# Antibody replacements against a bacterial DUF2442 protein

The target is a bacterial DUF2442 domain-containing protein.

Target sequence: MYPSVISVSPLNDYKLLLVFETSEKRIFDVAPYLNTGKFAELRNPSVFHTVTVKFDTIEWSNQLDIDPEFLYEKSVKAEA

Starting antibody Fv, with heavy (HC) and light (LC) chains each numbered sequentially: VH: EVQLVESGGGLVQPGGSLRLSCAASGFGLDFYRMHWVRQAPGKGLEWVASILQMLGRTSYADSVKGRFTISADTSKNTAYLQMNSLRAEDTAVYYCARLGRHPKSYWGQGTLVTVSS VL: DIQMTQSPSSLSASVGDRVTITCRASQSIRSYLAWYQQKPGKAPKLLIYSASNLKSGVPSRFSGSRSGTDFTLTISSLQPEDFATYYCQQAYSYRPTFGQGTKVEIK

All structures here are computed, and every verdict on binding comes from a prediction of the interface, not a measurement.

## HC L55G

What happens when a CDR-H2 leucine becomes glycine?

Predicted affinity falls sharply. HC L55 rests against target E69, F70, E73 and K74 on a helix, whereas glycine only grazes F70 and K74. HC R57 also loses its salt bridge to target E69. Leucine probably supplies nonpolar cover that glycine cannot, so the starting design remains the running best.

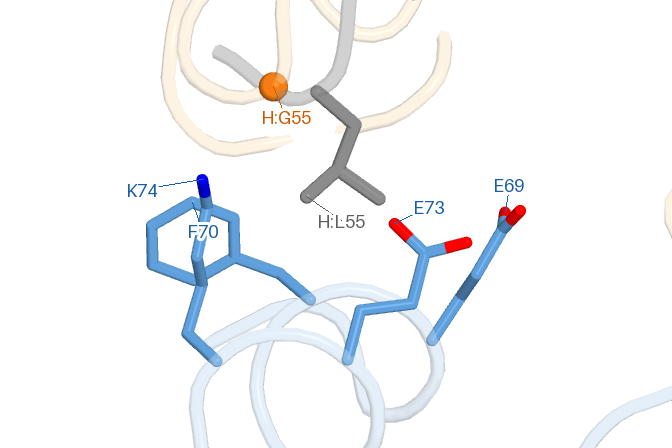
HC L55G beside target E69, F70, E73 and K74, with the old side chain gray, the new one orange and target residues blue. Dashes in these pictures mark polar contacts in a single prediction; the text counts only contacts that most of the models share.

## HC L55Y/R57K

How do tyrosine and lysine fare in this loop?

The candidate underperforms badly in silico. Tyrosine keeps leucine's contacts except target E69. Lysine retains arginine's salt bridges to target E69 and E73, but not its packing against E73. A poorly fitting ring or the slimmer charged group could be responsible.

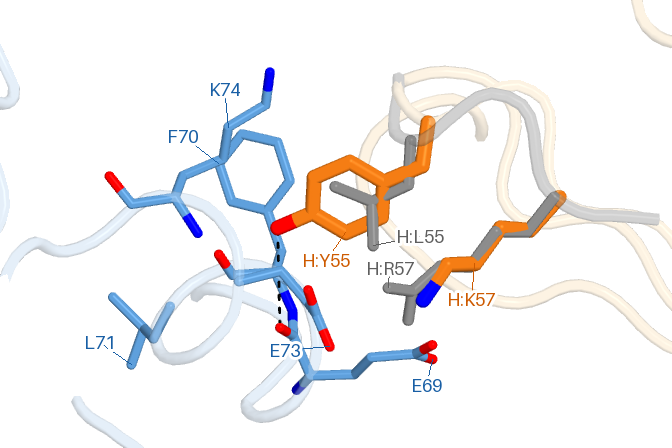
HC L55Y/R57K with target E69, F70, E73 and K74.

## HC Y32N/L55K

What comes of asparagine in CDR-H1 and lysine in CDR-H2?

Predicted binding is greatly reduced. HC Y32 lies against target D65 and D67 and hydrogen-bonds to both the side chain and backbone of D65; asparagine keeps only the side-chain bond. Lysine forms a salt bridge with target E73 but gives up E69 and K74. The new charge pair apparently cannot offset the combined losses.

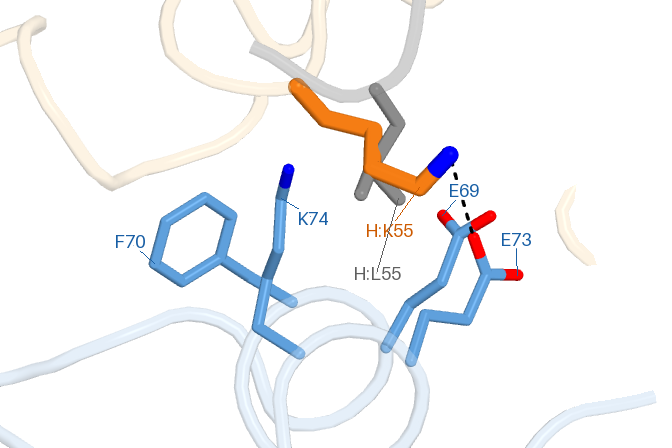
HC L55K with target E69, F70, E73 and K74.

## HC R101Y and LC Y92M

How does the target's N-terminus respond to these CDR3 replacements?

The modelled interface deteriorates. HC R101 touches target M1 and Y2 and hydrogen-bonds to Y2, while the tyrosine engages target D56 instead. LC M92 still meets target M1, but LC Y94 lets go of it. A looser hold on the N-terminus is a plausible cause.

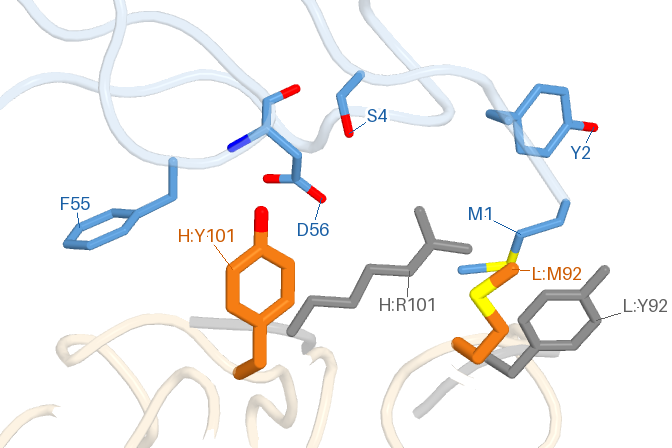
HC R101Y and LC Y92M near target M1, Y2 and D56.

## HC R33W

What does tryptophan do in place of this CDR-H1 arginine?

It makes the antibody less likely to bind, by the model. HC R33 forms a salt bridge with target E69 and a backbone hydrogen bond to D67. Tryptophan touches and hydrogen-bonds to E69, but both original interactions disappear. This acidic spot seems to prefer a positive partner.

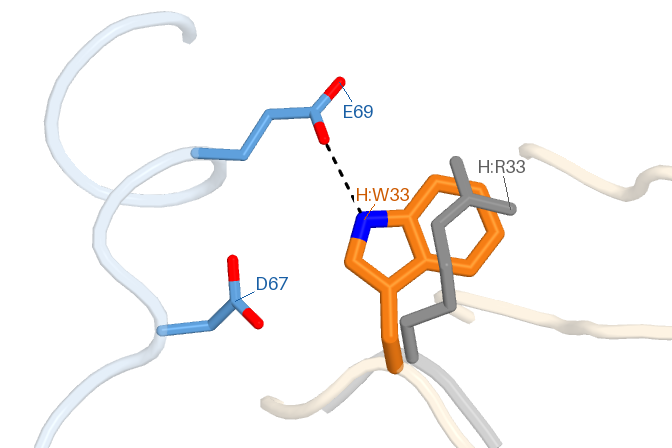
HC R33W with target D67 and E69.

## HC F31V/H102Y

What follows from shrinking one side chain and enlarging another?

Predicted affinity falls. HC F31 nestles among target Y33, T36, F39 and F70, of which valine reaches only F39 and F70. In CDR-H3, tyrosine keeps histidine's contact with target F55 and adds D56, while HC Y32 loses its hydrogen bonds to target D65. Underfilling the aromatic cluster may contribute, though neither replacement is tested alone.

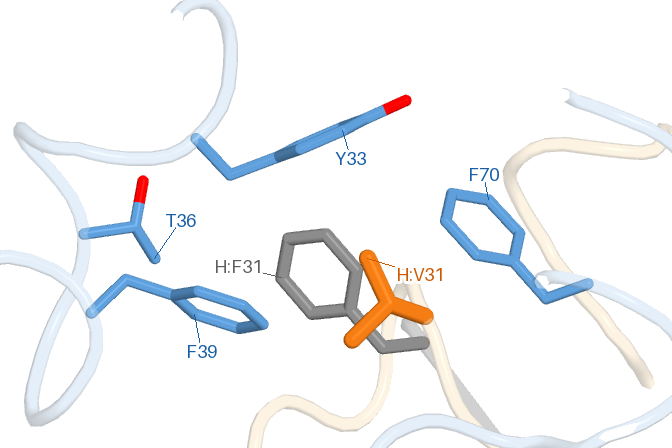
HC F31V among target Y33, T36, F39 and F70.

## LC Y92K/Y94D

How do charged residues fare in place of the CDR-L3 tyrosines?

This candidate underperforms in silico. Lysine still touches target M1. Aspartate makes no lasting contact, where LC Y94 hydrogen-bonds to the backbone of target M1 and lies against M1, Y2 and E69. A negative charge may be unwelcome near E69, but the lysine could also matter.

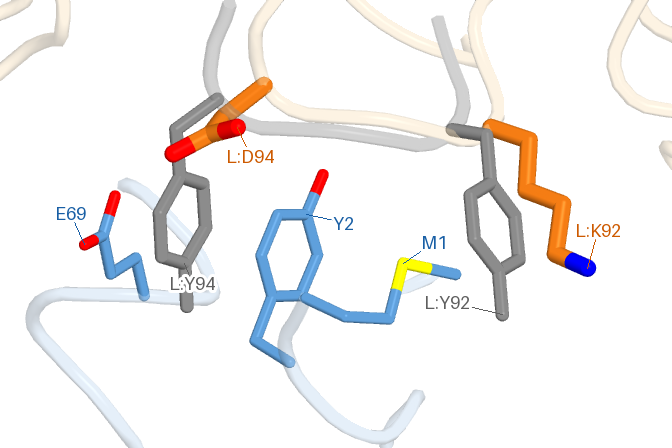
LC Y92K/Y94D near target M1, Y2 and E69.

## HC L55V

What difference does valine make on the target helix?

Predicted binding is essentially unchanged, and the starting design stays the running best. Valine keeps target F70 and E73 while dropping E69 and K74, and LC Y94 loses its hold on target M1 and Y2. Set beside glycine, this suggests that a branched nonpolar group covering F70 and E73 is enough.

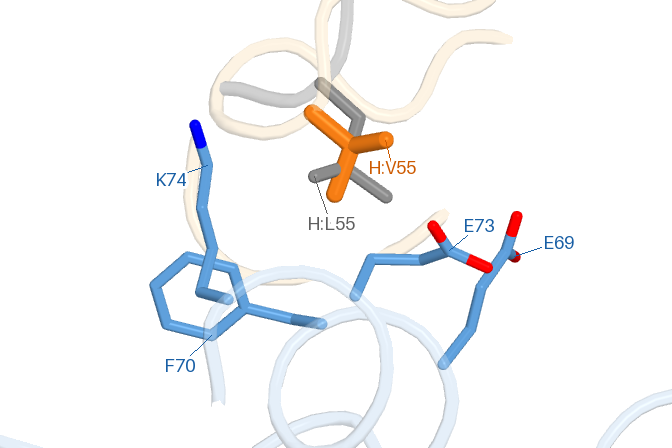
HC L55V with target E69, F70, E73 and K74.

## HC R101L

What is the effect of leucine at this CDR-H3 position?

Predicted binding is reduced. Leucine settles against target D56, abandoning arginine's contacts with M1 and Y2. HC R57 picks up a hydrogen bond to target Y2, yet this does not rescue the candidate. Arginine's reach and hydrogen-bonding tip both appear useful here.

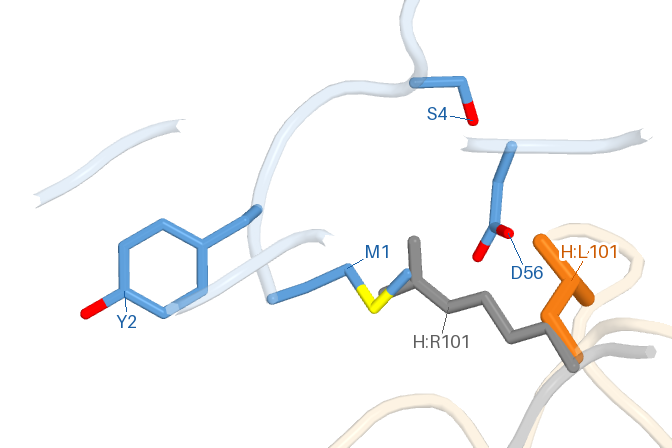
HC R101L near target M1, Y2 and D56.

## HC G28D

What happens when a CDR-H1 glycine becomes aspartate?

Predicted affinity rises, and this candidate becomes the running best. Glycine has no stable contact, whereas aspartate brushes target T36, G37 and K38. Its negative charge may complement the lysine, although such light contact explains the gain only tentatively.

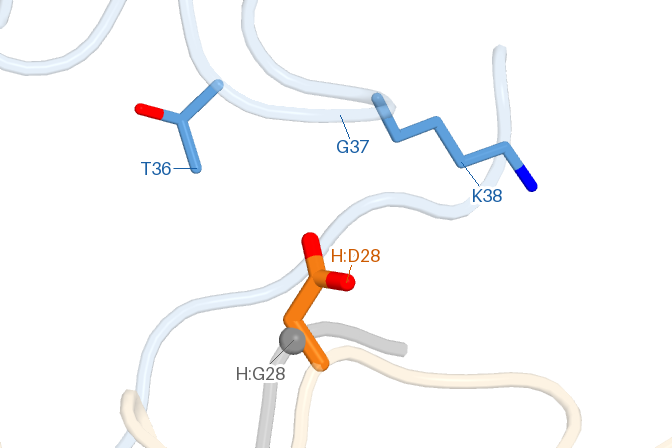
HC G28D near target T36, G37 and K38.

## HC P103Y and LC Y94T

How does the antibody fare with a tyrosine added to CDR-H3 and another removed from CDR-L3?

It outperforms the running best in silico, so both replacements join HC G28D. HC P103 rests on target F55, while the new tyrosine lightly touches E59. LC Y94, which only skims target M1 and E69 in the running best, gives way to a threonine seated against Y2. That seating may help, but the credit cannot be divided.

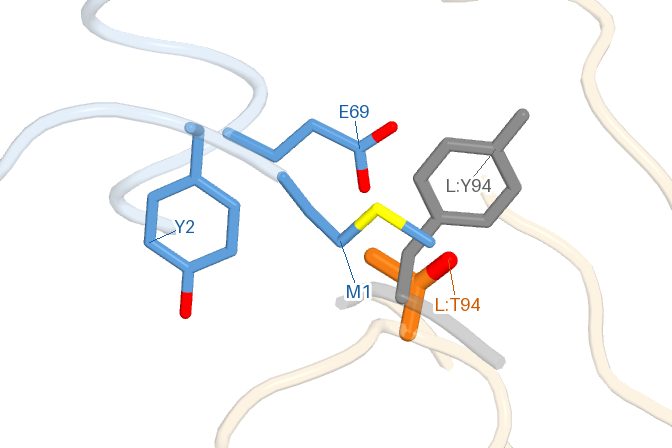
LC Y94T with target M1, Y2 and E69.

## HC D28E/L55F

What results from a longer acid and an aromatic ring?

The modelled interface deteriorates severely. In the running best, HC D28 now hydrogen-bonds to the backbone of target K38; glutamate loses this bond and touches T36. Phenylalanine, like tyrosine earlier, keeps target F70, E73 and K74 but misses E69. Rings may suit this helix poorly, though both are tried alongside another replacement.

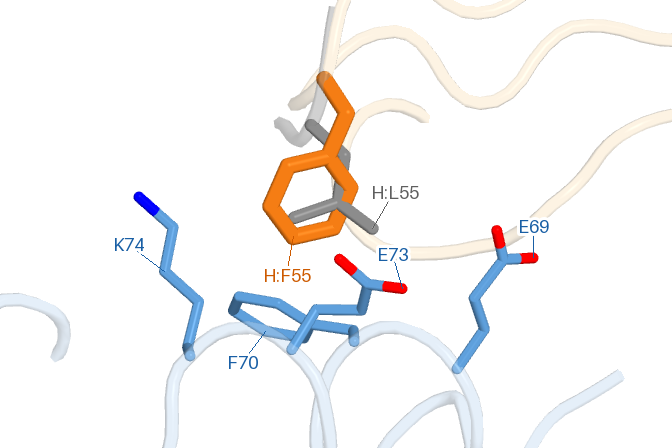
HC L55F with target E69, F70, E73 and K74.

## HC L52W

What does more bulk do at this CDR-H2 position?

The antibody becomes much less likely to bind, by the model. HC L52 touches target E69, and tryptophan extends that contact to F70. However, HC Y32 stops packing against target D65, I66 and D67. The large ring probably disturbs the fit of neighboring CDR-H1.

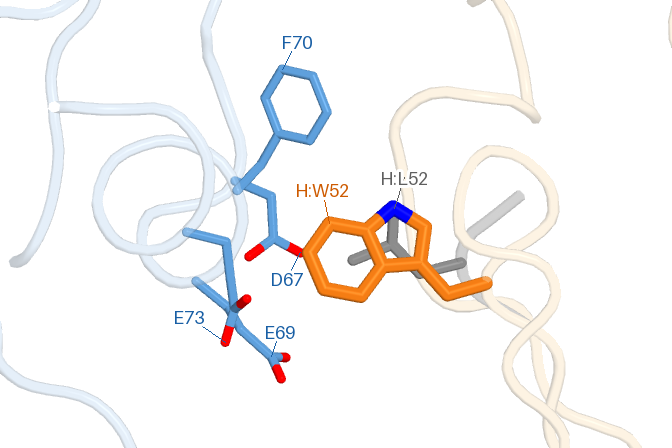
HC L52W near target D67, E69 and F70.

## HC D28G and LC A91L

What if glycine returns to CDR-H1 while CDR-L3 gains a leucine?

Predicted affinity falls. Glycine forfeits the hydrogen bond to the backbone of target K38, and neither alanine nor leucine at LC 91 holds any target contact. The result agrees with the earlier benefit of aspartate, although an indirect effect of leucine remains possible.

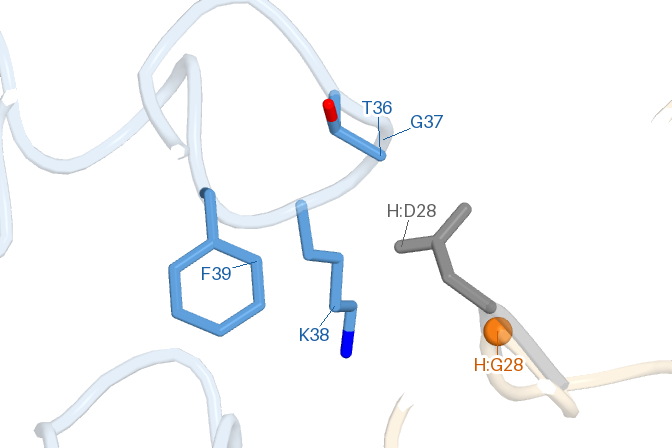
HC D28G near target T36, G37 and K38.

## HC Y32L and LC Y92N

How do leucine and asparagine compare with these tyrosines?

Predicted binding is heavily reduced. Leucine still touches target D65 and I66, but loses D67 and cannot reproduce the hydrogen bonds to D65. Asparagine gives up only a faint contact with target M1. HC Y32, which offers both a ring and a hydroxyl, looks like the greater loss, though this is not isolated.

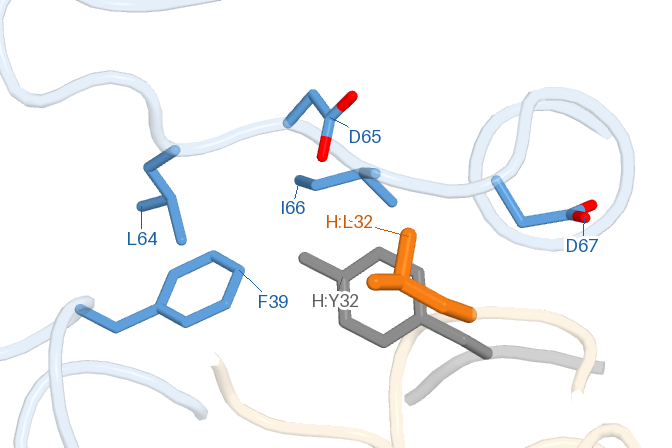
HC Y32L with target D65, I66 and D67.

## HC L55A

How does alanine perform against the target helix?

It underperforms by a wide margin in silico. Of leucine's contacts, only a glancing one with target K74 survives. As with glycine, HC R57 loses its salt bridge to target E69. A methyl group seems too small to cover F70 and E73 as valine does.

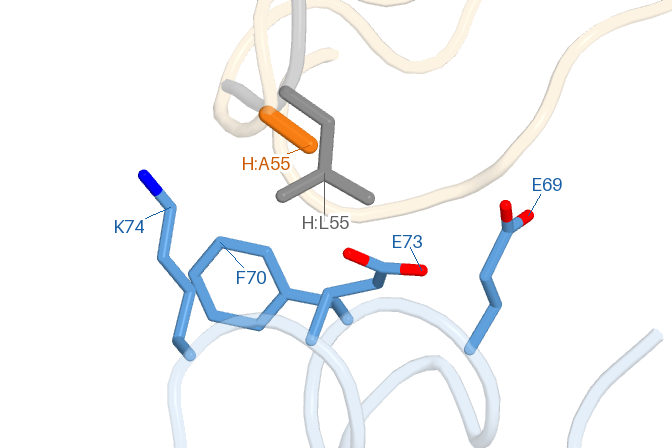
HC L55A with target E69, F70, E73 and K74.

## HC F31Y/R101E

What do an added hydroxyl and a reversed charge bring?

The modelled interface deteriorates. Tyrosine preserves phenylalanine's contacts with target Y33, T36, F39 and F70. Glutamate loses arginine's hold on target Y2 and lies against P68 and the similarly charged D56. Lost Y2 contact and repulsion are the likelier causes, but a cost from the hydroxyl is not excluded.

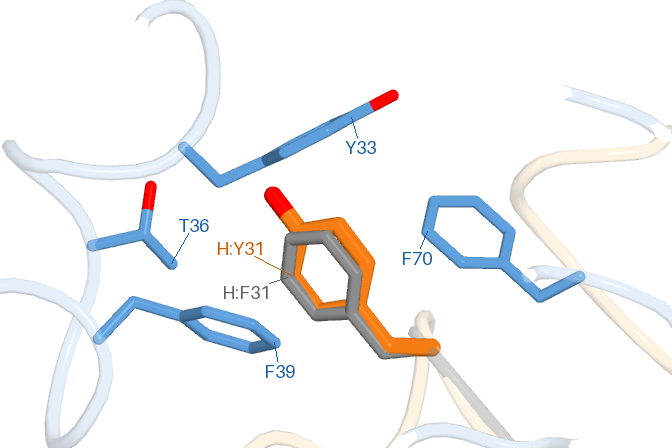
HC F31Y among target Y33, T36, F39 and F70.

## HC D30G/H102S

What happens with smaller residues in CDR-H1 and CDR-H3?

Predicted binding is improved, and both replacements enter the running best. Neither aspartate nor glycine at HC 30 steadily touches the target, and serine meets target F55 just as histidine does. The contacts do not explain the gain.

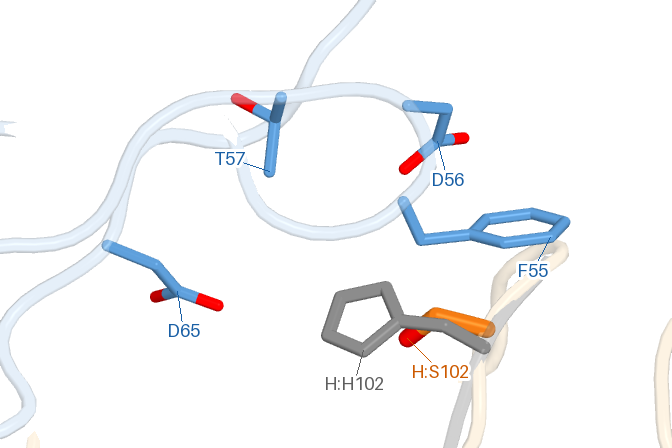
HC H102S near target F55, D56 and D65.

## The final design

The overall best carries HC G28D/D30G/H102S/P103Y and LC Y94T. Its predicted binding is greatly improved over the start, and its interface is modelled with confidence.

Final sequences: VH: EVQLVESGGGLVQPGGSLRLSCAASGFDLGFYRMHWVRQAPGKGLEWVASILQMLGRTSYADSVKGRFTISADTSKNTAYLQMNSLRAEDTAVYYCARLGRSYKSYWGQGTLVTVSS VL: DIQMTQSPSSLSASVGDRVTITCRASQSIRSYLAWYQQKPGKAPKLLIYSASNLKSGVPSRFSGSRSGTDFTLTISSLQPEDFATYYCQQAYSTRPTFGQGTKVEIK

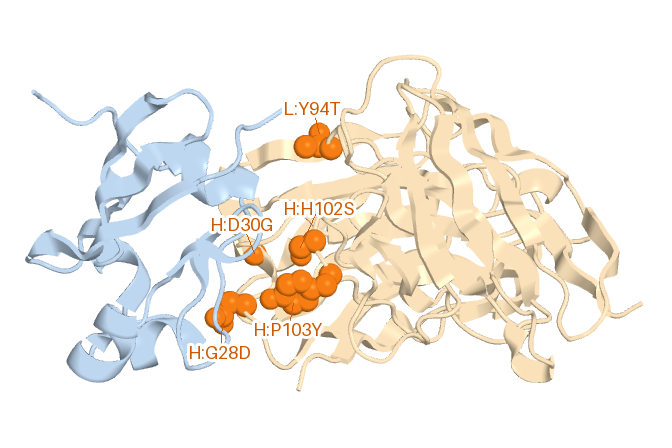
The final complex, with the target pale blue, the binder pale orange and side chains that differ from the start as orange spheres.

## What does this target want from a binder?

The predictions favor a medium, branched nonpolar residue at HC 55 covering target F70 and E73, with leucine and valine about equal. Beside it, they favor leucine over tryptophan at HC 52. Less directly, paired replacements point to an aromatic ring at HC 31 for the cluster around target F39, and tyrosine at HC 32 for D65.

Positive side chains meet the target's acids in the final model: HC R33 and R57 at E69, R57 at E73, R98 and K104 at D65, K104 at E59, and LC R30 at E21. Of these, only HC R33 is tested alone. The predictions also favor arginine at HC 101, reaching target Y2, and aspartate at HC 28, by the backbone of target K38. HC Y103 with LC T94, and HC G30 with HC S102, are supported only as pairs.

The clearest things to avoid are glycine or alanine at HC 55, tryptophan at HC 33 or 52, and leucine at HC 101. Rings or lysine at HC 55, and acids near target D56 or E69, are suspect on weaker evidence. A new contact does not improve predicted binding if it comes at the cost of more useful ones nearby.